Design review of a minibinder against a Bacillaceae DUF1798 family protein

The target was a DUF1798 family protein from Bacillaceae: MSGNENSVRELTSQILMELDRIEANFIEVKASQEEPDFFQTVKPYADQVFATVEQWESMAKNWIISDKPKYIHVQQIDSTVENINMVAVQCFYPDTREKRFKGMLQSIRYVLNDTIAKNME

The starting binder was: MSEFERKLIEMRAAVEKRWASNPESRRLGMELIDGIEERVLGRGLSPEDAIREVLPAAPPEDRAQAYVKLAFLARVQFR

Backbone model:
Amino acid sequence: MSGNENSVRELTSQILMELDRIEANFIEVKASQEEPDFFQTVKPYADQVFATVEQWESMAKNWIISDKPKYIHVQQIDSTVENINMVAVQCFYPDTREKRFKGMLQSIRYVLNDTIAKNME
Amino acid sequence: MSEFERKLIEMRAAVEKRWASNPESRRLGMELIDGIEERVLGRGLSPEDAIREVLPAAPPEDRAQAYVKLAFLARVQFR
């Protein structure tokens, strides 16, 4: 592993921790019914998550191409990237449908946990 | 060409690339860019104020998707 890259495992774990923060923030936003300022709060957080997810996407796809783990495919990475970026923004908005939001979190966690398990093999 | 007009070109290209295989997301992204463009070039708003105004005016059928796309577009505009 070169000095500028985290492992797939490390980035996946980092994103799992970000999902916990995303979910906690959504719970608070649903309770308060207040939207934060887009430029002061939403954009800076979204930018951070988008950058981390871009790095994860690249490393996960390279790992899949190189190591060819069973039953995990590039298309799952693509959909997971889209879902992570979605929840990172949606968590700030009270009109986000709770069941859909939690379902997206579950789908993301499934792929991320599967990625960790297969990377350990 | 103004800096904002260059950013419009960048935003449209970014939407084309980011959602290359999702025509509905591309359509929504372009509609949001059109809204920003009209507010800045047609009404003289700053890009920041245009984004603030377009955000609550986003199409009602997928407002959550609009928030995500506006966050992405703001990243392009203000990087």

All structures and outcomes described here were predicted by computation, and none was measured.

The first design made the change F78M in the binder's fourth helix, where F78 lay against target F39 and K43. Taken alone, this change was predicted to weaken binding, so the starting binder remained the parent. Methionine only grazed K43 and left F39, while binder R75 lost target F50. The flat ring probably covered this patch better than a flexible chain could.

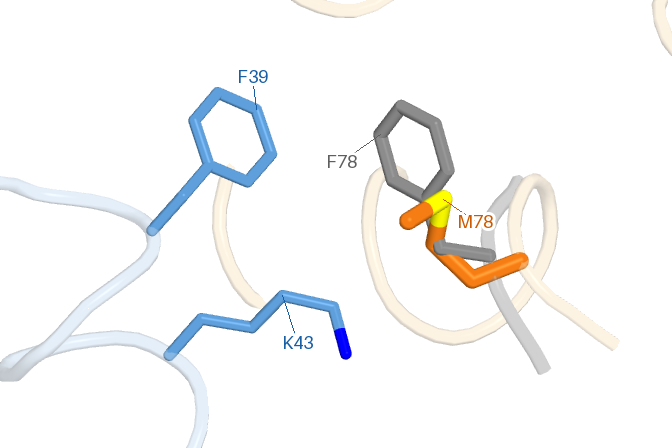
F78M beside target F39 and K43, with the old side chain gray, the new one orange and the target's residues blue. Throughout, dashed lines are the polar contacts of just the one model drawn; a bond that most other predictions lack is treated as absent in the text.

The next design combined E48D in helix 3 with L70F in helix 4. E48 rested on target F39, and L70 brushed target F38. With both changes made, predicted binding fell sharply, and they were dropped. The binder could not be placed reliably, leaving it unclear whether the shorter acid or the larger ring was responsible.

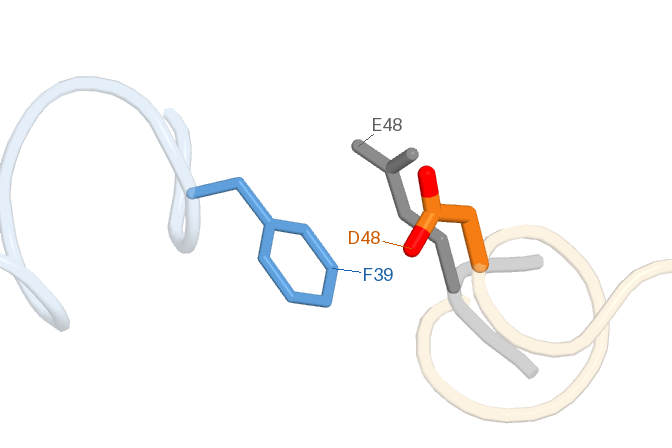
E48D near target F39, with the variant laid onto the parent's pose.

E48L and L70Y revisited those positions alongside R75K, where the arginine lay against target D47 and F50 and formed a salt bridge with E54. The predicted binding outlook was strongly negative, and the parent stayed. No dependable pose emerged to separate the effects of the three changes.

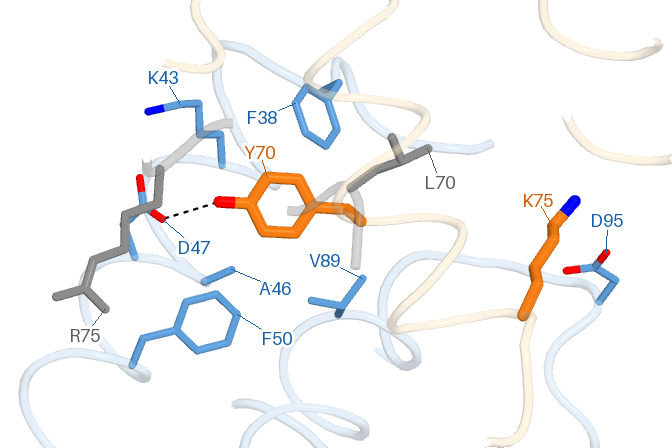
L70Y and R75K among target F38, K43, D47 and F50.

F78I put a branched aliphatic side chain in place of the ring on target F39 and K43. With it, the modelled association seemed to deteriorate, and F78 was kept. Isoleucine made only a glancing contact with K43, although binder R63 gained a salt bridge to target E35. Both replacements had lost F39, suggesting that hydrophobicity without the ring's shape was insufficient.

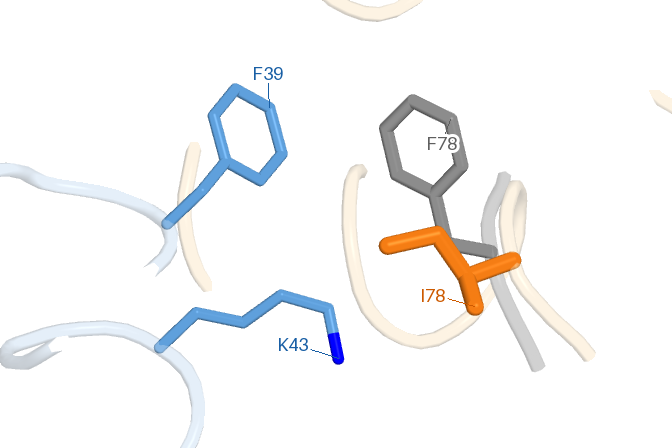
F78I beside target F39 and K43.

Y67G removed a helix 4 side chain that leaned on target Y93 and hydrogen-bonded to D95. This variant was predicted to bind about as tightly as the parent, which was retained. Glycine skimmed target F38 and V89, and binder L70 settled against F38. Binder W19 lost its hydrogen bond to target E82, and binder F78 lost target K43. The tyrosine appeared dispensable, perhaps because other packing compensated.

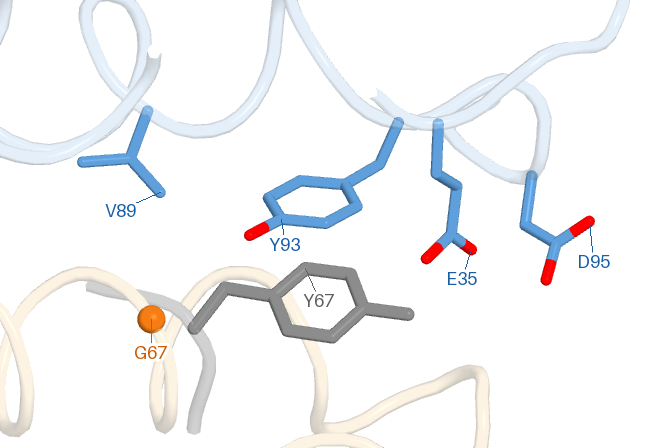
Y67G with target E35, V89, Y93 and D95.

R18F, A64R and R75Q came together. R18 in helix 1 formed a salt bridge with target E82, A64 in helix 4 touched target Q90, and R75 paired with target E54. Once these changes were made, expected binding dropped steeply, and none was kept. Removing two salt bridges may have contributed, but there was no trustworthy pose to confirm it.

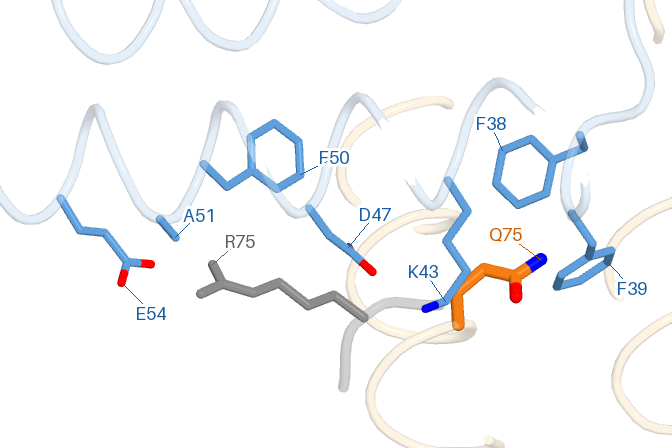
R75Q near target D47, F50 and E54, with the variant laid onto the parent's pose.

E48F exchanged the glutamate resting on target F39 for an aromatic ring. The computed outlook for binding was much poorer, so E48 stayed. Two phenylalanines can pack well together, but the binder found no convincing placement, and the contacts offered no explanation.

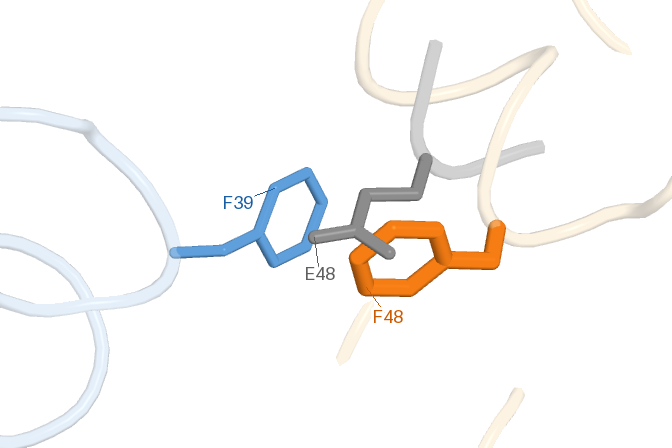
E48F beside target F39.

Another design joined R52F, V68T and F72L. R52 in helix 3 paired with target D37 and lay on F39. In helix 4, V68 sat against target M86 and V89, and F72 grazed target F50. The predicted association deteriorated greatly, and the parent stood. The pose was uncertain, though a lost charge pair and a hydroxyl on a hydrophobic patch were both plausible costs.

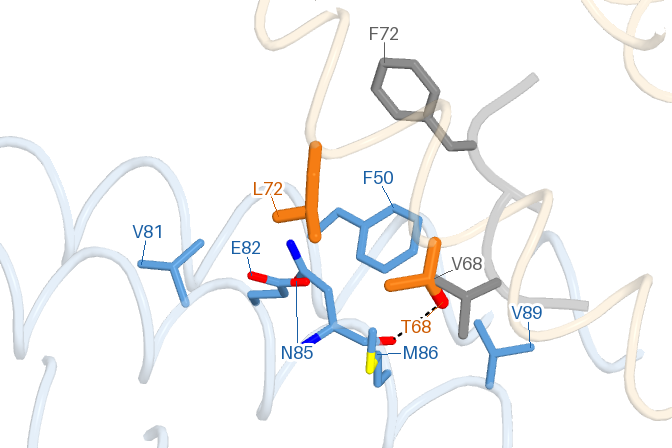
V68T and F72L with target F50, N85, M86 and V89.

L70I altered the branching of the leucine that brushed target F38. Taken alone, it was predicted to make binding far tighter, and this design became the parent. I70 packed against F38, binder A71 reached target V89, and binder A64 gained a backbone hydrogen bond to target Q90. Branching nearer the backbone may have seated helix 4 more snugly.

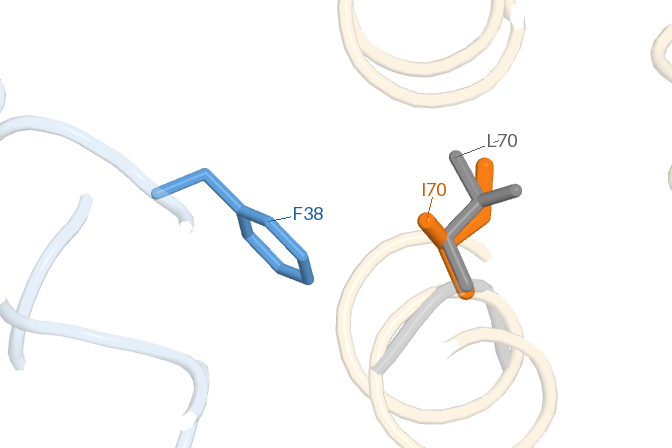
L70I beside target F38.

On that parent, W19Y replaced the helix 1 tryptophan hydrogen-bonded to target E82, and Y67R replaced the tyrosine on target Y93 and D95. With both made, predicted binding went up, and the pair was carried forward. R67 kept the Y93 contact and formed a salt bridge with D95, while Y19 had no lasting partner. Binder R18 lost its bridge to E82, and the new contacts of binder A64 and A71 disappeared. The charge pair with D95 may have outweighed these losses, but neither change was tested alone.

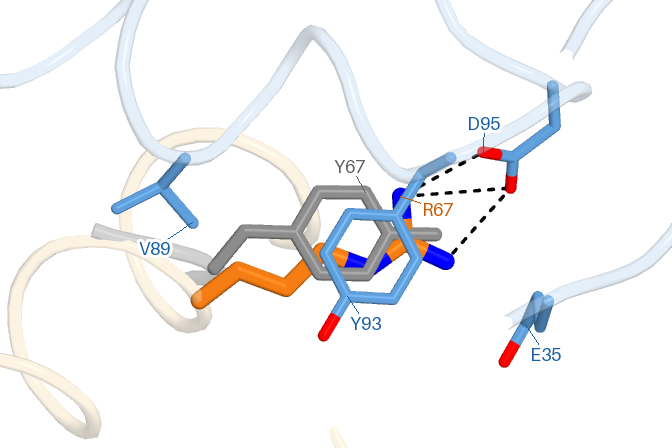
Y67R with target E35, V89, Y93 and D95.

V68I and A74M enlarged two helix 4 residues, the valine against target N85, M86 and V89 and the alanine against target F38 and K43. The modelled binding outlook was strongly negative, and both were discarded. I68 lost N85, and M74 traded F38 for target F39. Binder F78 lost F39, although binder I70 regained packing on F38. One or both larger side chains probably crowded a close fit.

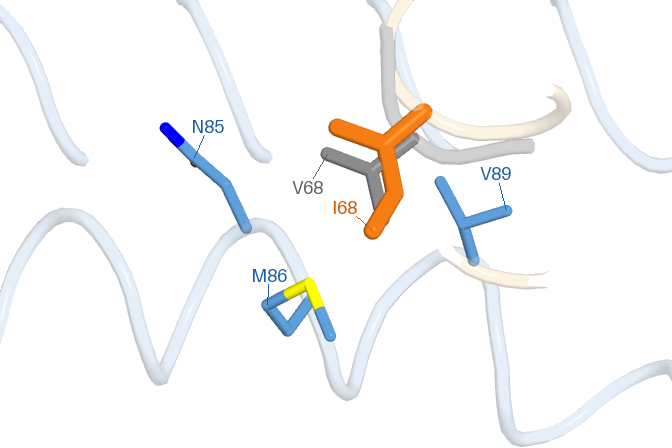
V68I against target N85, M86 and V89.

R18L and Q65M followed. R18 by then only skimmed target E57, V81 and N85, while Q65 in helix 4 rested on target M86. With this pair, the computed association seemed to weaken, and the parent was unchanged. L18 made no stable contact, M65 stayed on M86, and binder F72 gained packing on target F50. Losing a positive charge near E57 might have mattered, but the contacts did not settle the cause.

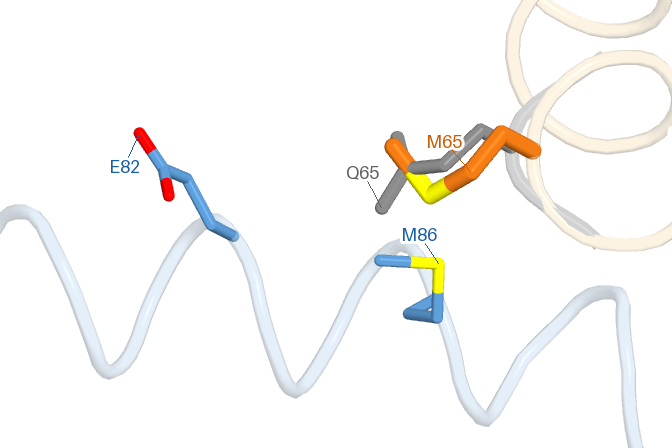
Q65M with target E82 and M86.

A64Q lengthened the residue on target Q90, and F72L replaced the ring that grazed target F50. The variant was expected to bind about as tightly as the parent and was not adopted. Q64 kept Q90 and added hydrogen bonds to target D95 and T96, while L72 packed against F50. Such hydrogen bonds may do little more than replace those made with water.

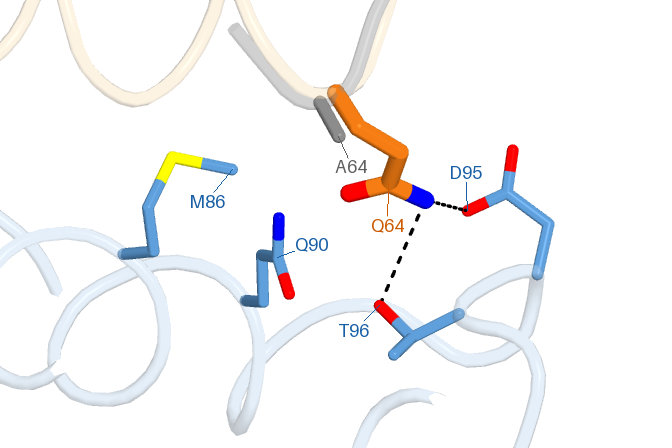
A64Q with target M86, Q90, D95 and T96.

K17R, L55M and R75Y were tried together. K17 in helix 1 had no regular target contact, L55 in helix 3 lay on target F38, and R75 touched target D47, F50 and A51 while pairing with E54. With these changes, predicted binding went far down, and the set was rejected. No reliable pose was available to show which was responsible.

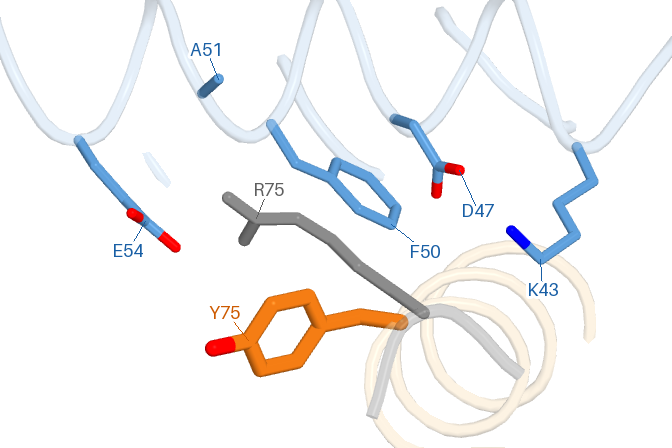
R75Y near target D47, F50, A51 and E54, with the variant laid onto the parent's pose.

L55M and R75Y were then combined with P56A, at a helix 3 proline with no steady target contact. The predicted binding outlook was positive, and this design became the parent. M55 stayed on target F38, and A56 remained out of contact. Y75 lay across target D47, F50, A51 and E54, hydrogen-bonding to E54. Binder R18, A71 and F72 gained packing on target V81, V89 and F50, respectively. The contrast with the previous design pointed to P56A, the absence of K17R, or both. Removing proline may have let helix 3 accommodate the other changes.

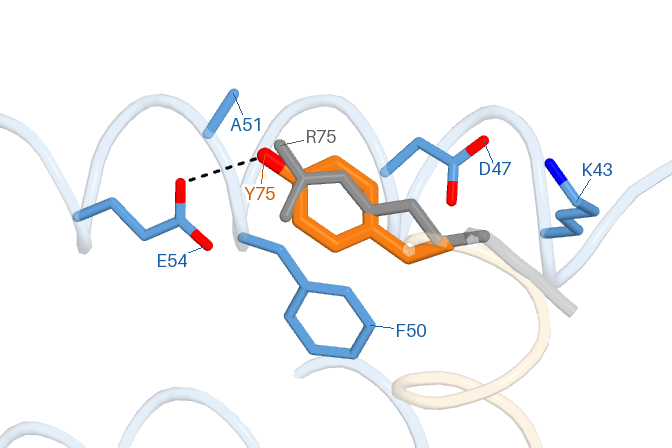
R75Y with target K43, D47, F50, A51 and E54.

Y19I and M55R replaced a tyrosine lightly touching target E82 and the methionine on target F38. The modelled association deteriorated severely, and neither change was kept. The binder's placement was unresolved. A charge against the F38 ring was a plausible cost, though Y19I could also have contributed.

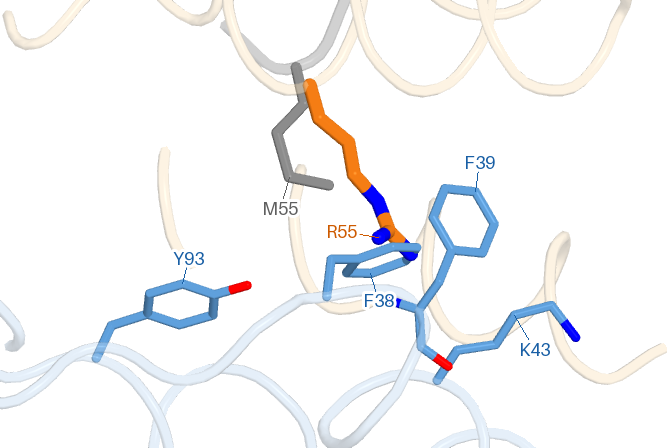
M55R near target F38, F39, K43 and Y93, with the variant laid onto the parent's pose.

E48Y returned to the glutamate on target F39. By itself, it was predicted to leave binding about level, so E48 remained. Tyrosine preserved the F39 contact. Its hydroxyl or the intervening changes to the parent might explain why it was tolerated when phenylalanine was not.

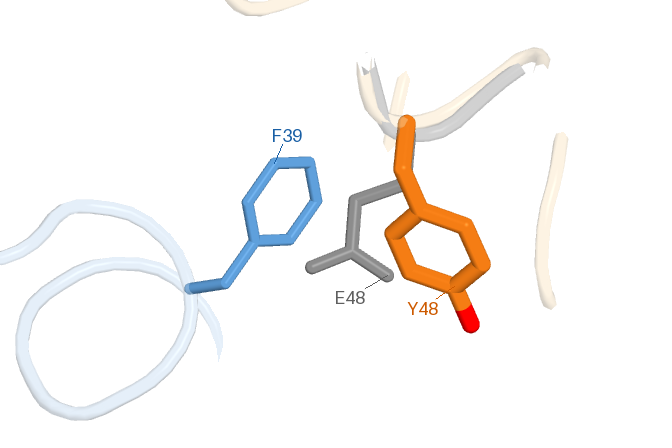
E48Y beside target F39.

I51L, A71D and Y75R altered the helix 3 isoleucine on target F39, the alanine against target F38, F50 and V89, and the tyrosine spanning target D47, F50, A51 and E54. With all three made, expected binding fell sharply, and the parent was retained. L51 kept F39, but D71 lost F50 and sat near the like charge of D47. R75 formed a salt bridge with D47 but left A51 and E54. Binder R18, F72 and A74 also lost packing, while binder R67 gained a bridge to target E35 and binder I70 packed on F38. An acid in a hydrophobic site beside another acid seemed the likeliest cause, though it was not isolated.

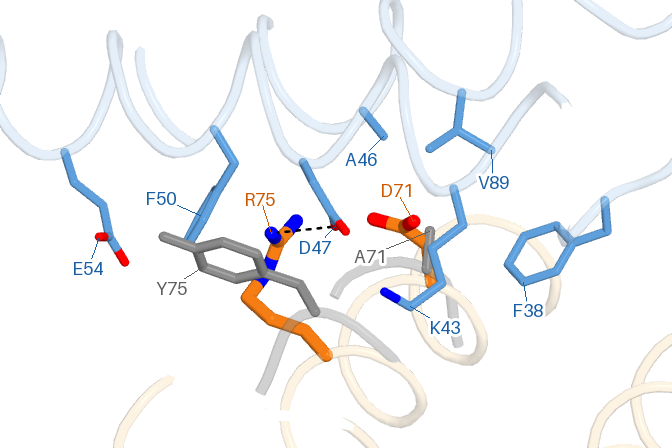
Y75R and A71D among target F38, D47, F50, E54 and V89.

The best design carried W19Y, L55M, P56A, Y67R, L70I and R75Y. It had a confidently modelled interface and was predicted to bind far better than the start: MSEFERKLIEMRAAVEKRYASNPESRRLGMELIDGIEERVLGRGLSPEDAIREVMAAAPPEDRAQARVKIAFLAYVQFR

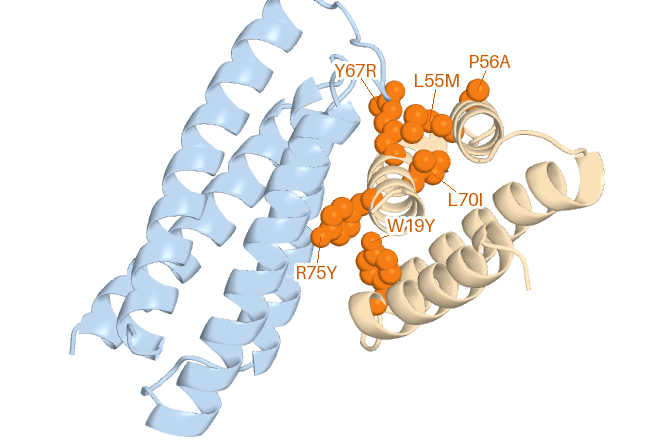
The final complex, with the target pale blue, the binder pale orange and the side chains that differ from the start as orange spheres.

The predictions favored a binder that covered target F38, F39, F50, M86 and V89 with helices 3 and 4. On helix 4, that meant compact side chains at V68, A71 and A74 and an aromatic ring at F78. Isoleucine at binder position 70 gave the only gain traced to a single change, although its F38 contact came and went. On helix 3, hydrophobic I51 and M55 covered target F39 and F38, with E48 or a tyrosine in its place also resting on F39.

Around that core, the favored design paired binder R52 with target D37, binder R63 and R67 with target D95, binder R18 with target E57, and binder Y75 and R79 with target E54. R67 and Y75 gained only in combination, the latter with M55, A56 and K17 present in the binder. The predictions argued against methionine or isoleucine at binder position 78 and against phenylalanine at 48 in the starting binder. Less certainly, because the changes came in groups, they disfavored charge at 55 or 71, aromatic rings at 70, and extra bulk at 68 or 74.